The target was BolA-like protein 3 from Sauria.

Target sequence: GPGRDPEAAAGLVLRCGPWRSFTSRTDGEARVTRVLREKFPRASAIRVVDISGGCGAMYEVHVESEEFREKRMVQQHQMVNQALREEIKNMHGLRIFTSTPKP

Starting nanobody, numbered sequentially along the chain: EVQLVESGGGLVQPGGSLRLSCAASGFTISDSSLSWVRQAPGKGLEWIGRIDSDGDPHYNPSLKSLVTISRDNSKNTLYLQMNSLRAEDTATYYCAKSDDNGYFYDTVGFFVYWGQGTTVTVSS

All structures and effects on binding were computed rather than measured, with each outcome reflecting how favorable the predicted interface looked.

The first candidate carried V108I/G109E in the binder's CDR3. V108 had grazed target H77 and L94, while the G109 backbone had hydrogen-bonded to target N81 and the backbone of L94. Predicted affinity fell sharply, and no reliable pose emerged. A glycine held so close to the target may have left no room for a side chain, although neither mutation was tested alone.

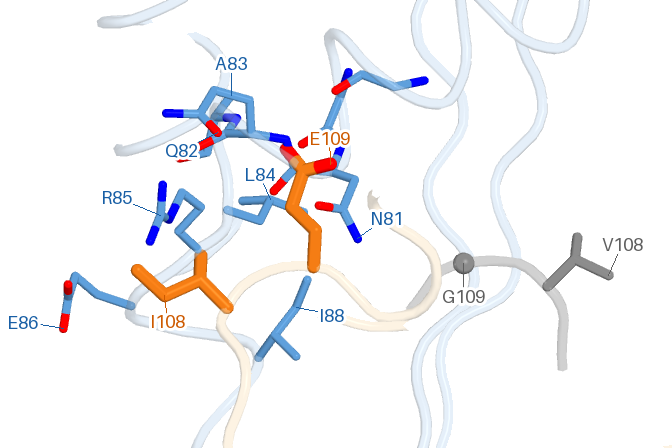
V108I/G109E near target N81, L84 and R85, with old side chains in gray, new ones in orange and target residues in blue. Throughout, dashed lines are the polar contacts of just the one model drawn; the description keeps to bonds found in a majority of the models.

G102K put a lysine at a CDR3 position that had no lasting contact with the target. This candidate ranked far worse than the starting design, and its placement was uncertain. The contacts did not explain this, though the loop may have needed glycine's backbone freedom.

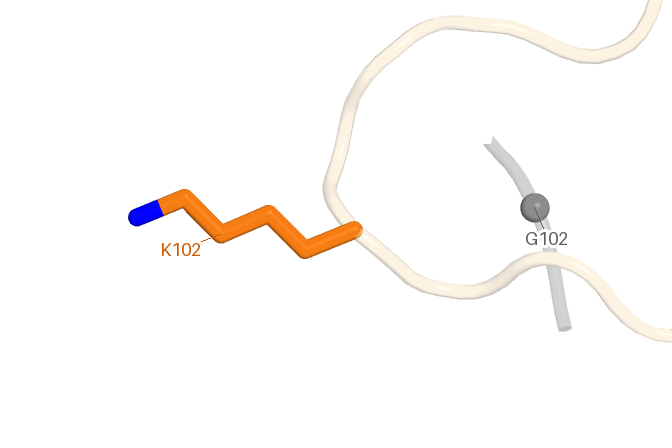
G102K, with no target residue close enough to be drawn.

F104L/F110V replaced two CDR3 aromatics. F104 had rested against target H92, and F110 against target I88 and the stretch from M91 to L94. The pair was predicted to weaken binding greatly. No dependable complex formed, perhaps because the smaller side chains covered too little of the surface around H92.

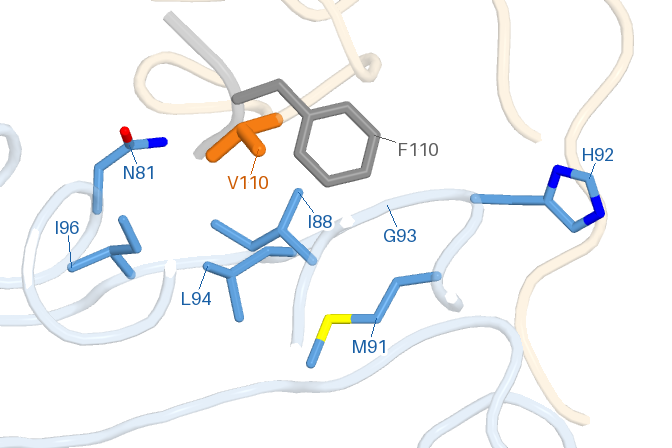
F110V among target I88, M91, H92 and L94.

In CDR1, S33G removed a serine side chain that had not steadily touched the target. The candidate was expected to be a much weaker binder and had no well-defined pose. No lost contact accounted for this, so an indirect effect on loop shape was possible.

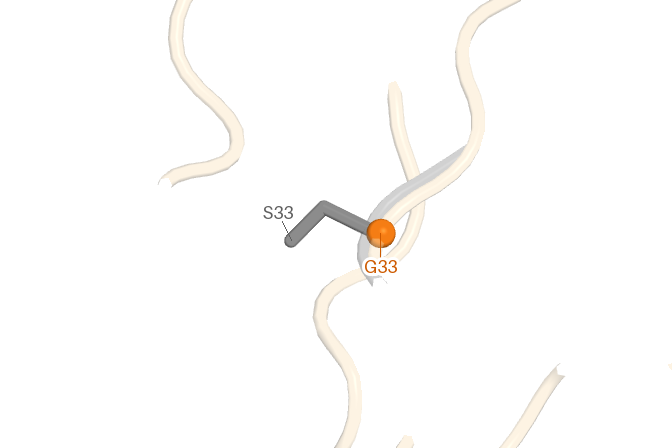
S33G, with no target residue within drawing distance.

F110L exchanged the ring lying against target I88 and M91 through L94 for a branched aliphatic side chain. Predicted affinity dropped steeply, and the binder could not be placed reliably. With the rest of the starting loop unchanged, leucine apparently could not stand in for the larger ring.

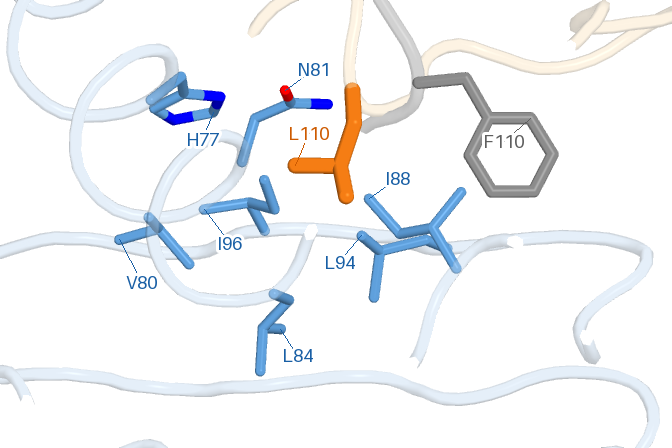
F110L beside target N81, I88 and L94.

T107I/Y113I altered two other CDR3 positions. T107 had hydrogen-bonded to the backbone of target L94 and leaned on R95, whereas Y113 had no consistent partner. The candidate ranked far below the starting design, with its pose unresolved. Isoleucine lacks threonine's hydroxyl, but losing Y113 could also have disturbed the loop.

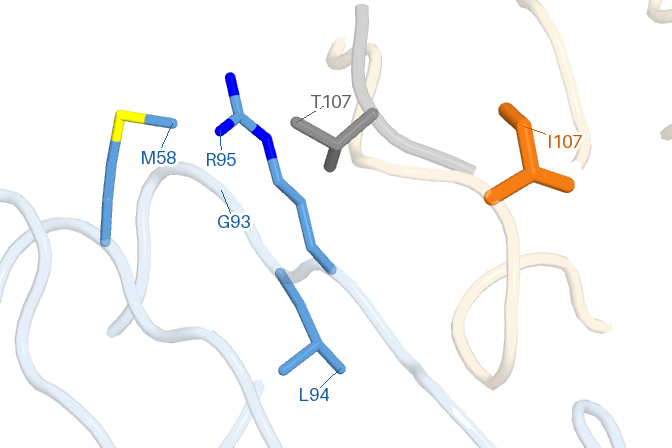
T107I facing target M58, G93, L94 and R95.

F110V was then tried alone, at the position that met target I88 and M91 through L94. It was predicted to weaken binding severely, and no trustworthy pose was found. Valine was probably too short to span this patch, and the earlier loss with F104L/F110V therefore said little about F104.

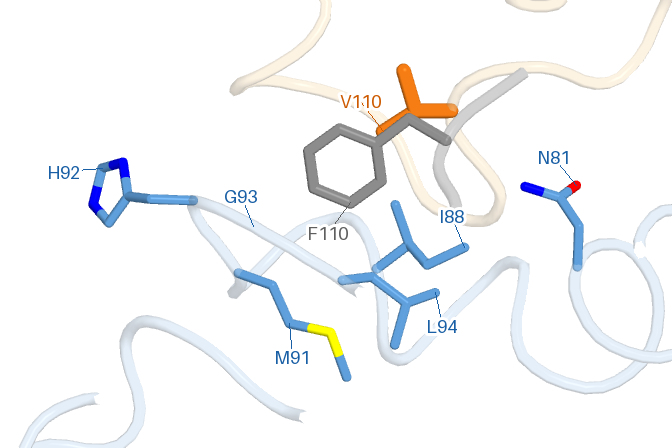
F110V near target I88, H92, G93 and L94.

D99E/F110I lengthened the CDR3 aspartate that had formed a salt bridge with target R85 and replaced the ring beside target I88 and L94. Predicted affinity fell a long way, leaving no clear binding mode. The result fit the other losses on shrinking F110, although altered salt-bridge geometry may have contributed.

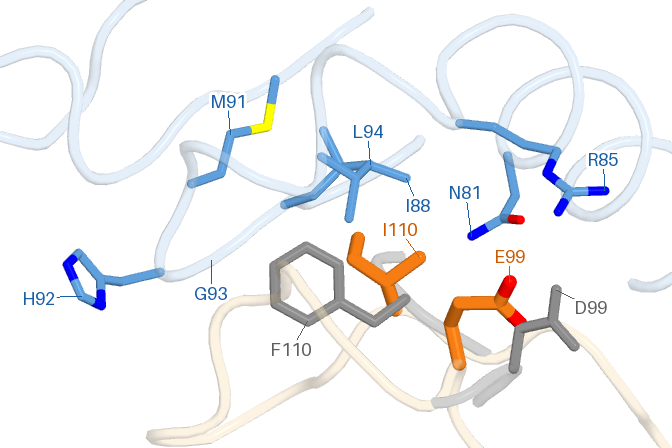
D99E/F110I with target R85, I88 and L94.

T107G removed the side chain from the residue that had bonded to the target L94 backbone and touched R95. Predicted affinity was essentially unchanged, and the starting design remained the current lead. G107 made no persistent contact, and the binder adopted a different pose. Threonine thus seemed dispensable, though the new pose may have masked its role in the original one.

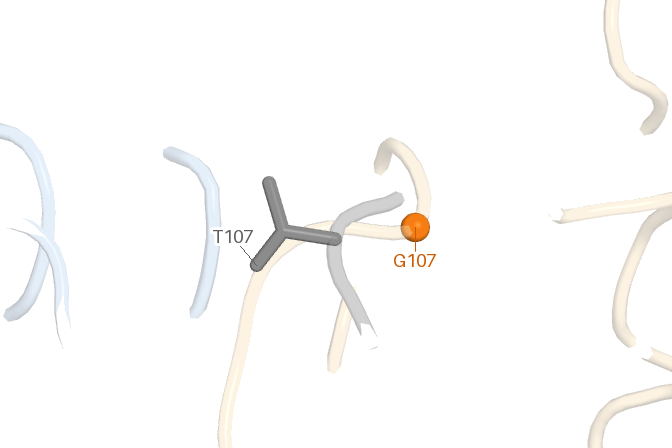
T107G, with no target residue near enough to appear.

V108R/V112R introduced two arginines into CDR3. V108 had brushed target H77 and L94, and the V112 backbone had hydrogen-bonded to target Q78. A far weaker binder was expected, and the complex was poorly defined. Long, charged side chains may have been hard to fit against the target helix, but either mutation could have been responsible.

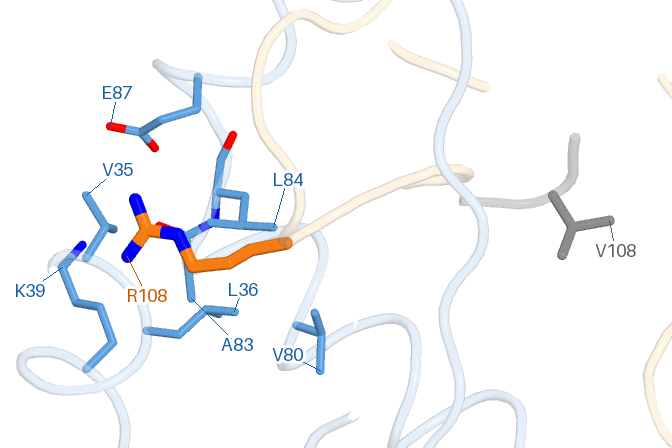
V108R near target L36, K39, V80 and L84.

T107F/F110L changed both the threonine at target L94 and R95 and the phenylalanine at target I88 and M91 through L94. The combination was predicted to strengthen binding greatly and became the current lead. F107 gave up the hydrogen bond but lay across target strand residues G93, L94 and R95, also reaching I51 and M58. L110 kept the old contacts apart from M91. Since F110L alone had ranked far worse, T107F made the difference, probably by burying a broad surface that threonine could not cover. Whether leucine was preferable to phenylalanine at 110 alongside F107 was not tested.

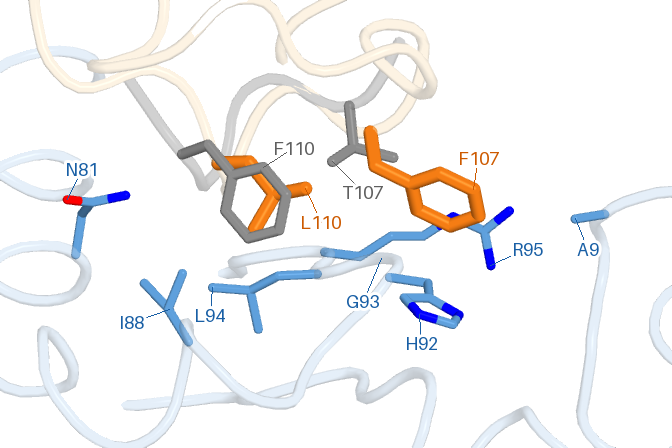
T107F/F110L against target I88, H92, G93, L94 and R95.

On this new background, F111H replaced a CDR3 phenylalanine that had only skimmed target N81. The candidate ranked much worse than the current lead and gave no reliable pose. So slight a contact hardly explained the loss, and F111 may instead have supported the loop from within the binder.

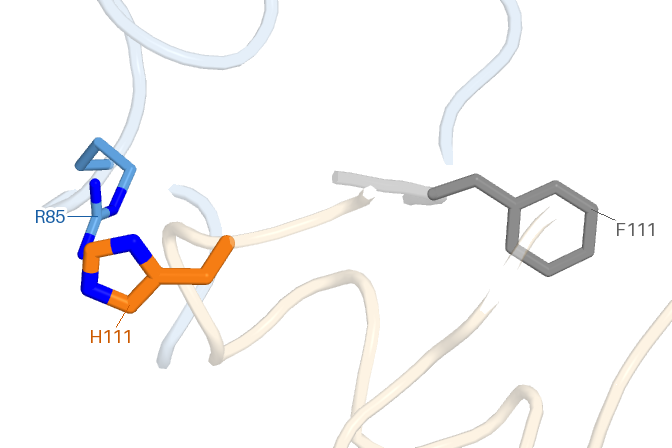
F111H next to target R85.

D99N/F107L neutralized D99, which no longer had a steady target partner, and removed the ring covering target I51, M58 and G93 through R95. Predicted affinity fell heavily, and the binder's position became uncertain. Reduced coverage of the strand was a plausible cause, though this pair could not separate it from an effect of D99N.

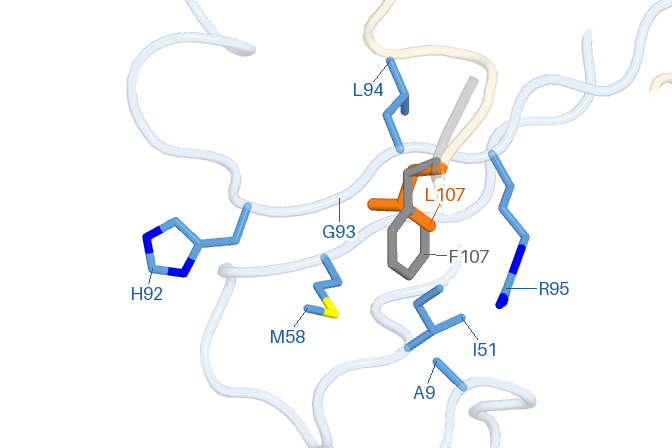
F107L near target I51, M58, H92 and R95.

F107Q placed a polar amide where the ring had met target I51, M58 and G93 through R95. This was expected to be a much weaker binder. The pose shifted, and Q107 touched only target H92. A flexible, polar side chain was probably a poor substitute for a flat hydrophobic face on the strand.

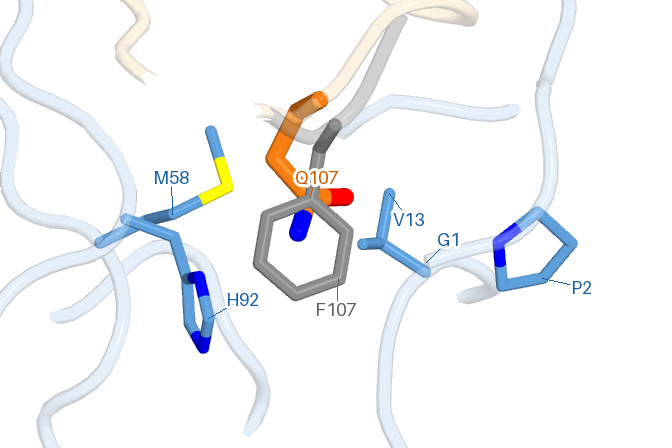
F107Q with target V13, M58 and H92.

V112H changed a CDR3 valine that, in the current lead, made only glancing contact with target Q78 and N81. Predicted affinity rose, and the candidate became the current lead, retaining T107F/F110L. H112 formed a hydrogen bond to N81 on the target helix. Histidine can donate or accept such a bond, which likely suited this amide-rich surface better than valine's nonpolar side chain.

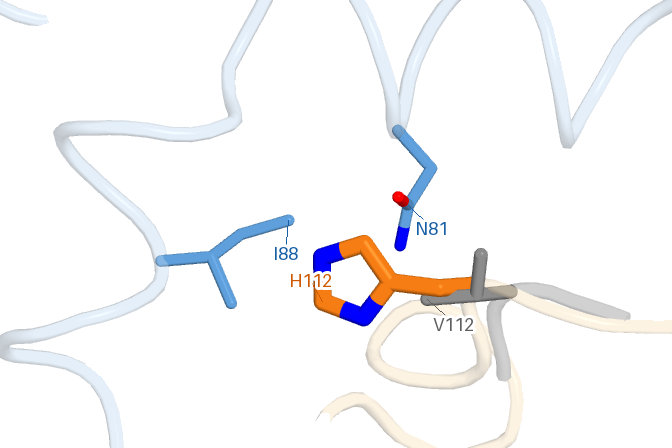
V112H alongside target N81 and I88.

Y103R/V108A replaced a CDR3 tyrosine resting on target H92 and shortened the valine that lightly touched target L94. The mutations were predicted to weaken binding drastically, and no convincing pose remained. Losing the aromatic contact with H92 may have mattered, as may losing valine's bulk within the loop, but the two effects were not separated.

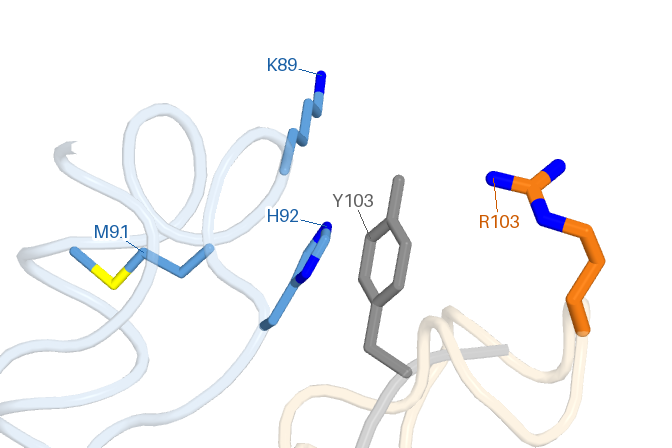
Y103R beside target K89, M91 and H92.

F107L was made alone in the current lead, where the ring lay over target G93, L94 and R95. It ranked far worse, and its binding mode was undefined. Together with F107Q, this suggested that the site favored the size and flatness of an aromatic ring, with hydrophobicity alone being insufficient.

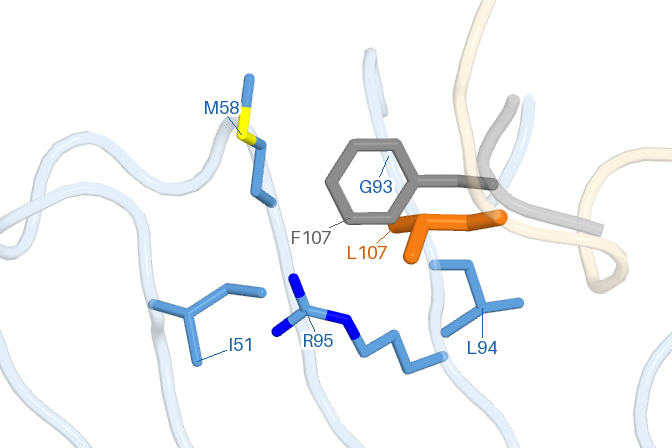
F107L facing target I51, M58, G93, L94 and R95.

The best design overall carried T107F/F110L/V112H. It ranked far better than the starting nanobody, and its interface was predicted with confidence.

Final sequence: EVQLVESGGGLVQPGGSLRLSCAASGFTISDSSLSWVRQAPGKGLEWIGRIDSDGDPHYNPSLKSLVTISRDNSKNTLYLQMNSLRAEDTATYYCAKSDDNGYFYDFVGLFHYWGQGTTVTVSS

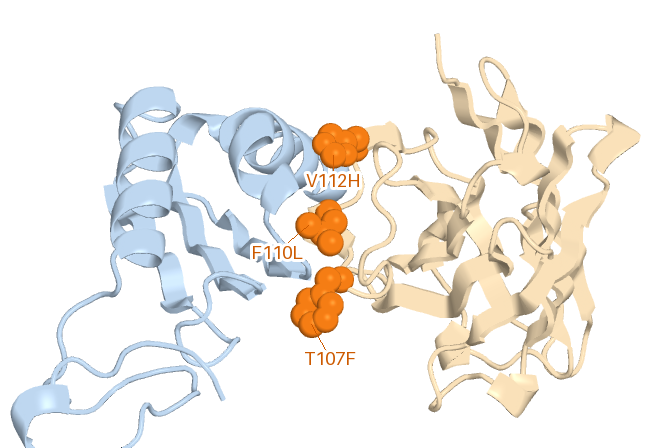
The whole final complex, with the target in pale blue, the binder in pale orange and the side chains of T107F/F110L/V112H as orange spheres.

The predictions favored a binder that laid CDR3 along the target's G93 to R95 strand and the neighboring helix. On the binder, this meant an aromatic ring at 107 over the strand and a hydrogen-bonding histidine at 112 facing target N81. Position 110 called for a hydrophobic side chain against target I88 and L94, with leucine tolerated only alongside F107. The backbones of binder G109 and F111 also bonded to target N81, G109 paired with the target L94 backbone, and binder Y103 met target H92. The binder's framework residues Q39, L45, Y94, W114 and Q116, which were never varied, formed a second patch over target R72, M73, V74, H77 and Q78.

The predictions disfavored leucine or glutamine in place of F107, and shrinking F110 while 107 was still threonine. They also argued against G102K, F111H and S33G, even though those positions touched the target little or not at all. On less direct evidence from paired mutations, they favored keeping Y103, V108 and G109 and avoiding long, charged side chains where CDR3 lay close to the target.